# Fitting a minibinder to a surface of aromatic rings and charges

A surface that mixes aromatic rings with charged groups poses an awkward chemical problem. The rings offer broad faces for hydrophobic packing, but covering them can strip water from neighboring polar groups, which then need new partners. The target here, a gliding motility-associated C-terminal domain-containing protein from Flavobacterium, presented such a site: tyrosine-rich strands beside loops bearing tryptophan and arginine.

Target sequence: MIVHNAFSPNGDGINEVFIIENITDTCYIDNTVEIYNRWGVLVFDTRNYDNESNYFDGISRGRTTISQSSGLPTGTYYYILNYTSIDGNGGVQTNKKDGYLYLTR

The starting design was a helical minibinder of 72 residues: SMSFAAMLAKVSLIVANTVKRLRKIKSMRKRIAVVKRVKRKLSKKERNLFHDLMMLVGKYIPPGEDDEEENQ

Predicted starting complex, target first:
Amino acid sequence: MIVHNAFSPNGDGINEVFIIENITDTCYIDNTVEIYNRWGVLVFDTRNYDNESNYFDGISRGRTTISQSSGLPTGTYYYILNYTSIDGNGGVQTNKKDGYLYLTR
Amino acid sequence: SMSFAAMLAKVSLIVANTVKRLRKIKSMRKRIAVVKRVKRKLSKKERNLFHDLMMLVGKYIPPGEDDEEENQ
């Protein structure tokens, strides 16, 4: 599983989405993705992230009282990916990846 | 029931104190934990206001300015 650490949601059709490669492979059962700004404030969370219909495109959704949704500014963010996998014995393993995510507009 | 002005004053002070704490923390995992602990003590309306004020602060005041210089 490979987490892309940068994307540019500027409407040009290139690198518009935070990509997590192989997240939909059959050995991975469930996932959650959380994105935080550098102050540690949650700006995005979901379960069953899939890069296609359920993804982070740089829009803060459902977390603000003042505005409905807004494009997040250029800057450094922090992702937390939690996912479960099936090992060769049918056992369920829990896994975590976290790191910086660079958003460029 | 608390008025909006009273809630704004309360939450603004909490945000100021939280920003002060976060400036001393370099680890993103620790920053996330601090914010979660602060939010756990707030009502739903207070959490929404806290979120909005913290987003506003983040727009204008990066937490790790000195950390970035040290790490370069």

Every structure and outcome below was computed, and none was measured. Each variant was made from, and compared with, the best design so far, called the template. Target residues are labeled as such, and all others belong to the binder.

## 1. R29→K/D52→E

Both mutations preserved charge. R29, in helix 2, formed a salt bridge with target D98, while D52, in helix 3, hydrogen-bonded to target T64.

After these mutations, predicted affinity was about the same, and the starting design remained the template. K29 kept the bridge, and the longer E52 also reached target I66 and the backbone of target T65. M55 lost contact with target V41, possibly offsetting any gain.

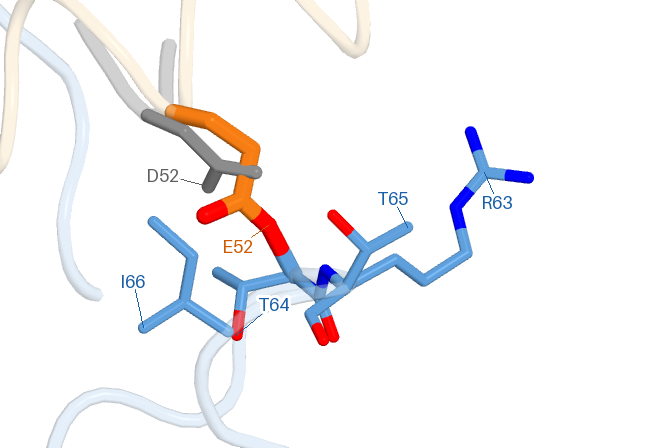
D52→E near target R63, T64, T65 and I66, with the old side chain gray, the new one orange and target residues blue. These views use one predicted model apiece and draw its polar contacts as dashes; a bond that most other predictions lack is treated as absent in the text.

## 2. V19→I/H51→T

V19, in helix 1, rested against target W39, and H51, in helix 3, against target R63.

Benchmarked against the template, this variant ranked about equally for predicted binding and was not kept. I19 still met the tryptophan, but T51 only grazed the target. M55 and V57 lost contact with target V41 and W39, respectively, suggesting some slack in helix 3's packing.

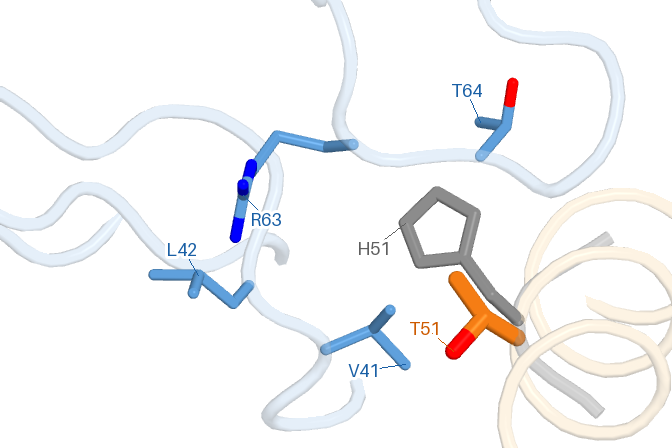
H51→T near target V41, L42, R63 and T64.

## 3. M28→R/M54→L

M28, in helix 2, lay against target R38, Y78 and Y100. M54, in helix 3, touched target W39 and V41.

Once the binder acquired both mutations, the complex was predicted to be far less stable, and no reliable pose emerged. A new positive charge beside target R38 was a plausible cause, although the branched leucine may also have fitted poorly.

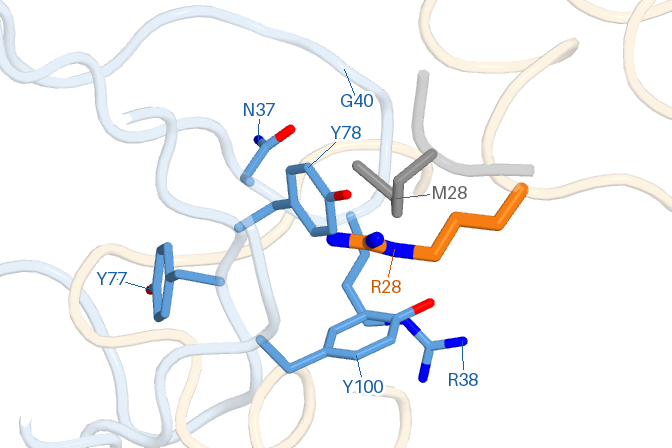
M28→R laid onto the template's pose, near target R38, Y78 and Y100.

## 4. R29→T/K36→F

These mutations removed positive charges from helix 2, where R29 paired with target D98 and K36 hydrogen-bonded to target Y36.

Introducing them brought a steep decline in predicted binding, and the binder could not be placed with confidence. Threonine cannot form the salt bridge, nor phenylalanine that hydrogen bond, so either loss might have contributed.

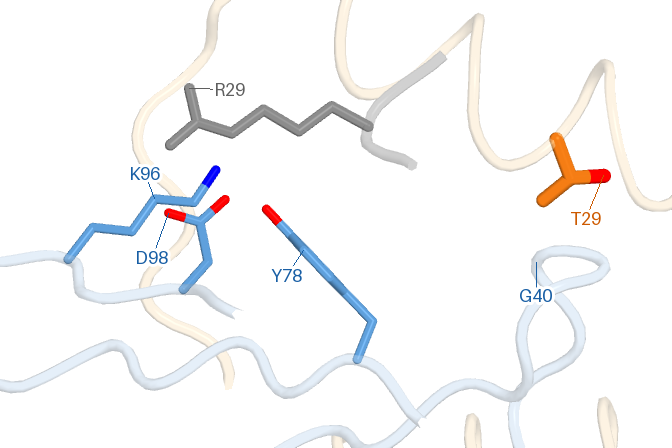
R29→T laid onto the template's pose, near target Y78, K96 and D98.

## 5. P63→V/E68→D

In the loop after helix 3, P63 touched target R38 and W39, while E68 had no lasting partner.

With both mutations in place, the target was predicted to be engaged about as well as by the template, which was retained. V63 made the same contacts as proline, suggesting that another small nonpolar group could serve.

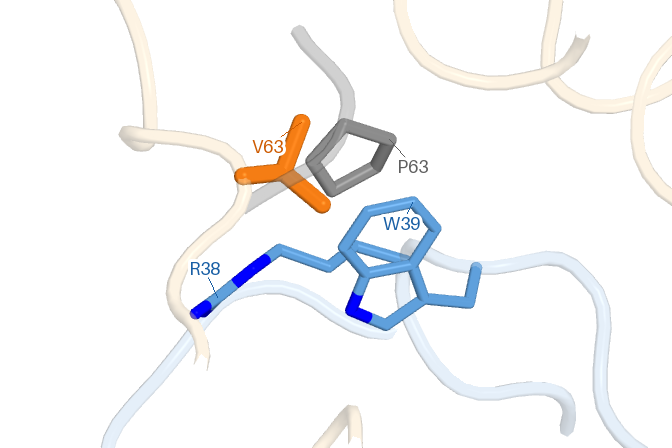
P63→V beside target R38 and W39.

## 6. R31→Q/L49→M

R31, in helix 2, hydrogen-bonded to the backbone of target R38, despite lying near that residue's positive charge. L49, in helix 3, made no consistent target contact.

The variant was predicted to associate far less readily than the template. Q31 only brushed target R38 and G40, and M49 stayed unengaged. Losing the backbone bond probably outweighed any relief from repulsion, though an indirect effect of M49 remained possible.

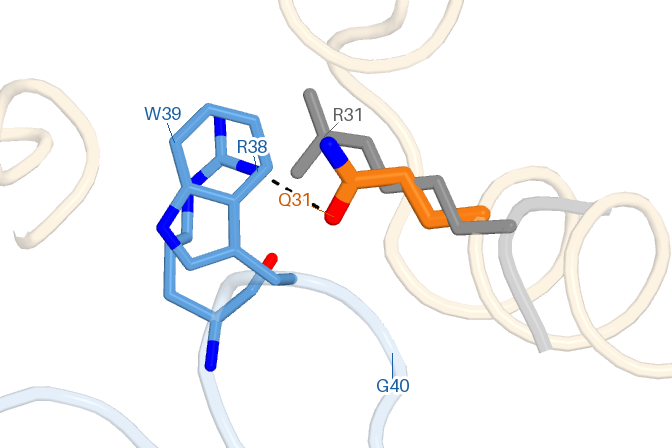
R31→Q near target R38, W39 and G40.

## 7. K36→R/N48→E

K36 donated a hydrogen bond to target Y36, whereas N48, in helix 3, had no regular partner.

After the swaps, computed affinity was essentially unchanged, and so the template stood. R36 kept the hydrogen bond and added a salt bridge to target E34, while E48 remained free. Exposed salt bridges often earn little because water already stabilizes both charges, which may have applied here.

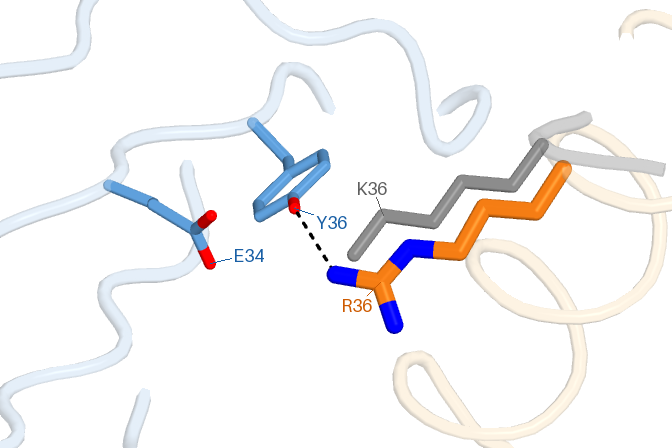
K36→R beside target E34 and Y36.

## 8. I32→S/V35→A

Both mutations shortened side chains on helix 2, where I32 lay against target Y36 and Y78, and V35 covered target G40.

Compared with the template, the variant ranked lower for predicted binding. The pose shifted, with S32 and A35 both touching target Y36. L22 and M28 found new contacts, but V19, L22 and R23 all left target W39. The original bulk had probably helped hold the binder in register.

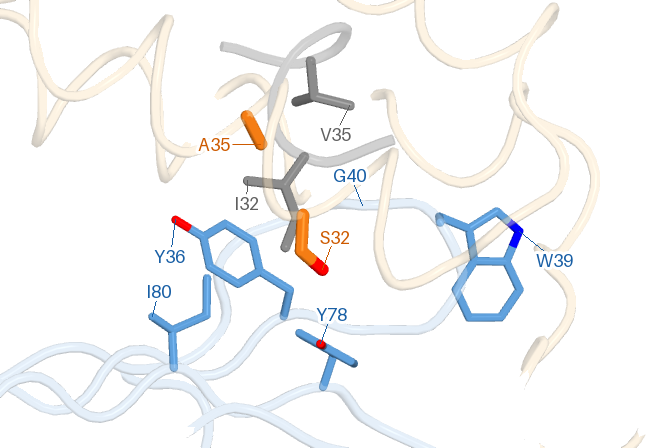
I32→S/V35→A near target Y36, W39, G40 and Y78.

## 9. L22→Y/L49→T

L22, in helix 1, pressed against target W39, while L49 had no stable contact across the interface.

Given these mutations, the complex was expected to be less stable. Y22 still touched target W39 and added a bond to its backbone, but R23 lost that tryptophan and K36 lost its bond to target Y36. The larger ring may have displaced its neighbors, or threonine may have weakened helix 3.

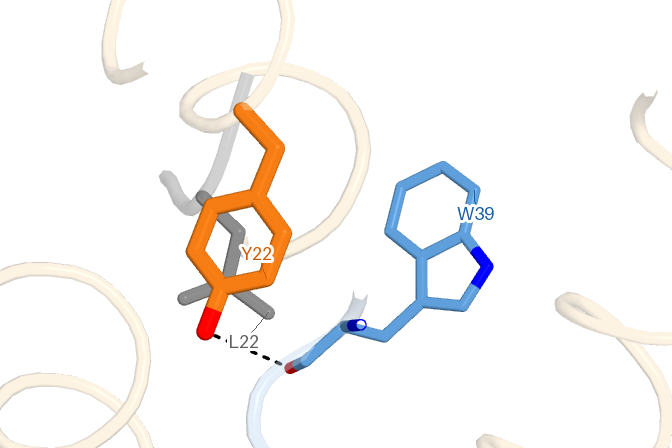
L22→Y beside target W39.

## 10. N48→D/P63→Y

This variant put a charge at the unengaged N48 and an aromatic ring at P63, which sat against target R38 and W39.

Introducing the pair produced no real shift in predicted binding, and neither was kept. D48 found no partner, Y63 retained only target R38, and K36 lost its bond to target Y36. The lost contacts appeared dispensable.

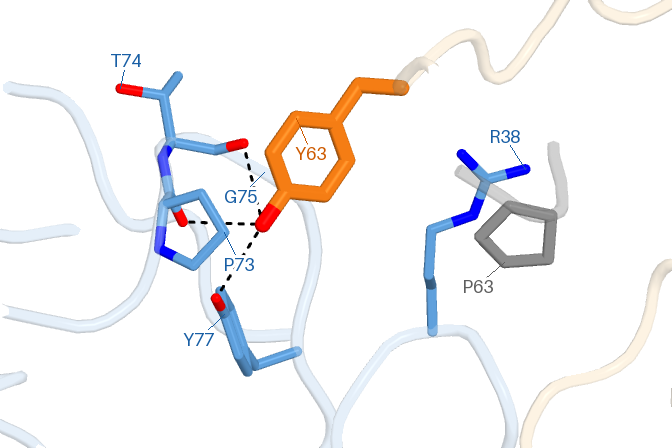
P63→Y near target R38, P73 and Y77, with the template laid onto the new pose.

## 11. R29→Y/H51→P

R29 supplied the salt bridge to target D98, and H51 leaned on target R63.

With tyrosine and proline in their places, modelled engagement of the target was far worse, and the pose was uncertain. Tyrosine lacks the charge for the bridge, while proline removes a backbone hydrogen bond donor and could have distorted helix 3. Either might explain the drop.

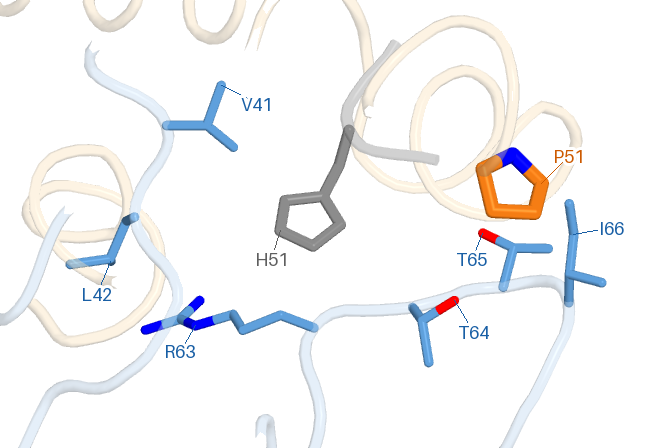
H51→P laid onto the template's pose, near target V41, L42, R63 and T64.

## 12. V19→S/R31→L

V19 touched target W39, and R31 bonded to the backbone of target R38.

This variant was expected to associate less readily than the template. Both new residues contacted target W39, but leucine could not supply the hydrogen bond. That again pointed to a role for R31, although the small, polar serine may have shared the blame.

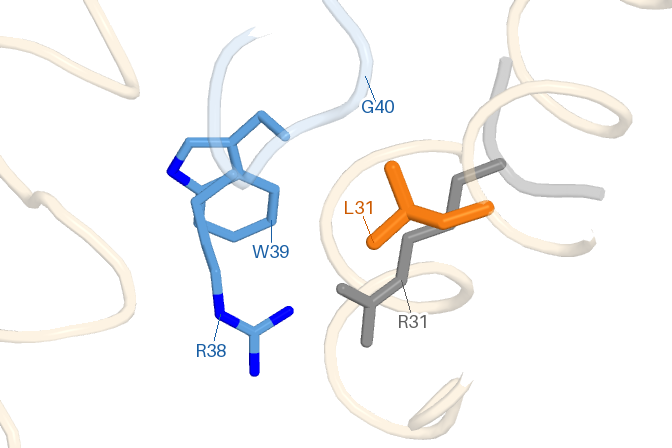
R31→L near target R38, W39 and G40.

## 13. I32→Q/G64→Y

I32 nestled against target Y36 and Y78, while the loop residue G64 only skimmed target R38.

After these mutations, predicted affinity was far lower, with no dependable pose to inspect. A polar amide may have suited the tyrosine faces poorly, or replacing glycine may have restricted the loop.

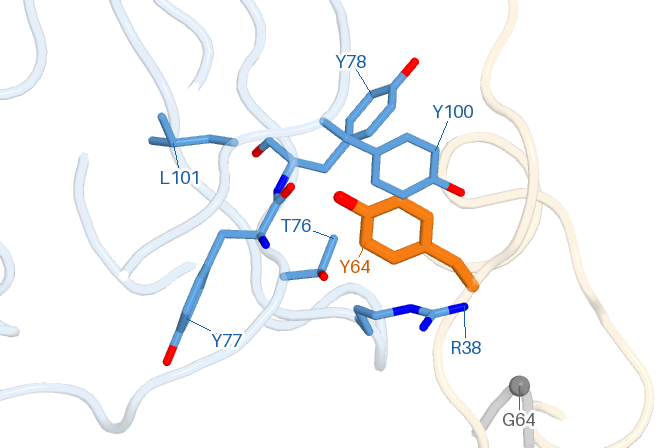
G64→Y laid onto the template's pose, near target R38, Y78 and Y100.

## 14. M28→L/I32→L

Both mutations preserved hydrophobicity. M28 contacted target R38, Y78 and Y100, and I32 contacted target Y36 and Y78.

Set against the template, the variant ranked far lower for predicted binding. L28 exchanged target Y78 for T76, while L32 kept its tyrosines and added target G40. Elsewhere, H51 and I61 gained hydrogen bonds, and K36 and V57 lost contacts. These mixed changes did not explain so large a drop, though side-chain shape may have mattered.

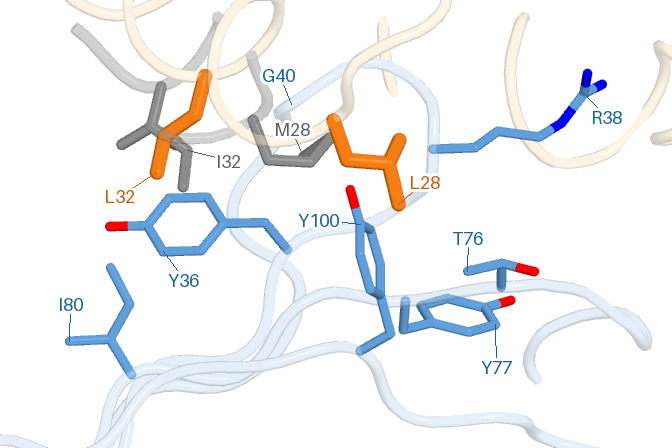
M28→L/I32→L near target Y36, R38, T76 and Y100.

## 15. R29→K/L49→I

R29 paired with target D98, and L49 had no persistent partner.

With the binder carrying both mutations, the complex was predicted to be about as stable as before, so the template stayed. K29 kept the bridge and touched target Y78, while I49 remained unengaged. Positive charge at position 29 seemed to matter more than which residue supplied it.

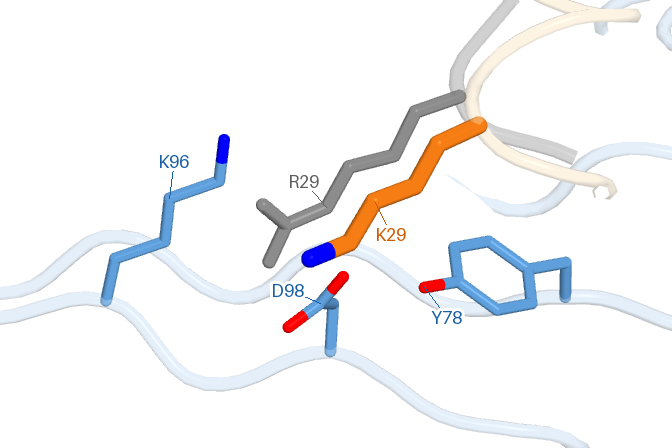
R29→K near target Y78, K96 and D98.

## 16. G58→H/I61→F

G58, in helix 3, scarcely reached target W39. I61, in the following loop, lay against that tryptophan and made a backbone hydrogen bond to it.

Introducing both mutations improved predicted binding, and this variant became the template. H58 fitted against target N37, W39, P73 and Y77, hydrogen-bonding to the tyrosine. F61 made only a backbone bond to target R38, and M55 lost target V41. Histidine probably filled space that glycine had left empty, although its effect was not isolated.

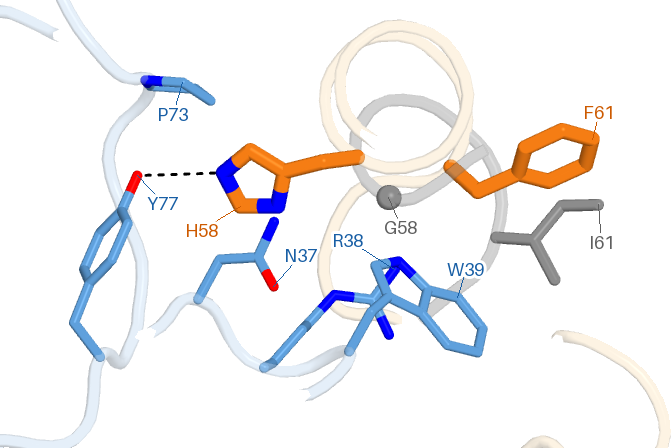
G58→H/I61→F near target N37, R38, W39, P73 and Y77.

## 17. F61→Y/P63→I

In the new template, F61 made a backbone bond to target R38, and P63 rested on the same residue.

With these mutations in place, the target was predicted to be engaged about equally well, and neither was carried forward. Y61 added a backbone bond to target W39, I63 also reached that tryptophan, and H58 gained bonds to target R38, whose charge no longer lay close to R31. The contacts did not reveal why no benefit followed.

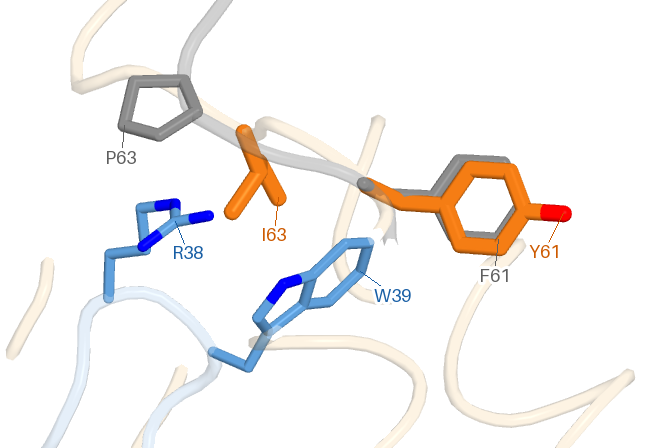
F61→Y/P63→I near target R38 and W39, with the template laid onto the new pose.

## 18. F61→P/E68→V

Both mutations fell in the loop, where F61 bonded through its backbone to target R38 and E68 had no settled contact.

The variant was predicted to associate more readily than the template and replaced it. P61 made no lasting contact, V68 only grazed target R38, and P63 let go of that arginine, while H58 gained a hydrogen bond to target N37. Proline may have reshaped the loop favorably, but its effect could not be separated from that of V68.

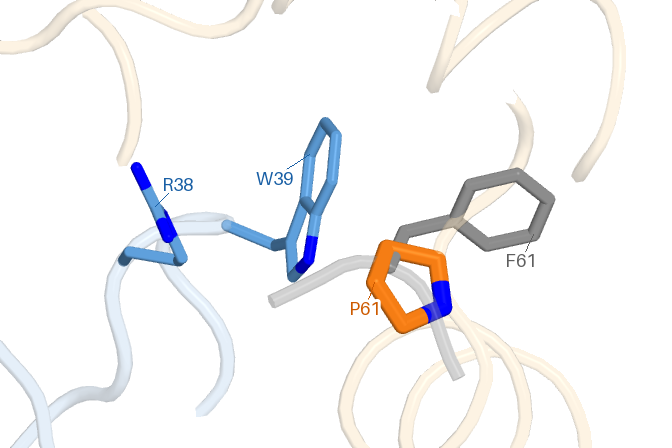
F61→P near target R38 and W39.

## The final design

The best design overall was variant 18, which carried G58→H/I61→P/E68→V relative to the start. Its predicted binding was far better than the starting design's, and its interface was modelled with confidence.

Final sequence: SMSFAAMLAKVSLIVANTVKRLRKIKSMRKRIAVVKRVKRKLSKKERNLFHDLMMLVHKYPPPGEDDVEENQ

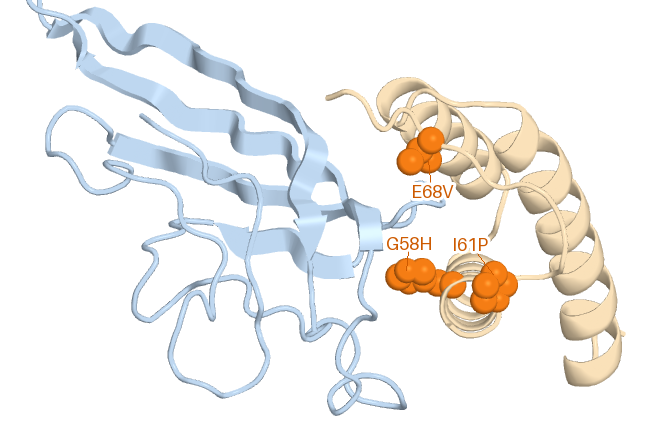
The final complex, with the target pale blue, the binder pale orange and the side chains from G58→H/I61→P/E68→V as orange spheres.

## What this target wants from a binder

The predictions favored a binder that surrounded target W39 with nonpolar surface, supplied by V19, L22, M54, V57 and the long side chain of R23. They also favored designs with histidine at position 58, where its ring could both pack and hydrogen-bond among target N37, W39, P73 and Y77.

On helix 2, the preferred arrangement put M28 and I32 against the target's tyrosines and V35 over target G40. It included a positive residue at position 29, arginine or lysine, for target D98, and arginine at 31 for the backbone of target R38.

Positions 48, 52 and 63 tolerated the replacements tried. The favored loop carried P61 and V68, neither in firm contact, while the unchanged D66 formed a salt bridge with target R38.

Because mutations came in pairs, the cautions are inferences. The predictions argued against removing the charge at 29, replacing R31, shrinking I32 or making it polar, and swapping M28 and I32 even for leucines. Tyrosine at 22 and proline within helix 3 were also suspect. Extra polar contacts alone did not reliably improve predicted binding, and the favored designs kept helix 2 intact while filling the space beside target W39.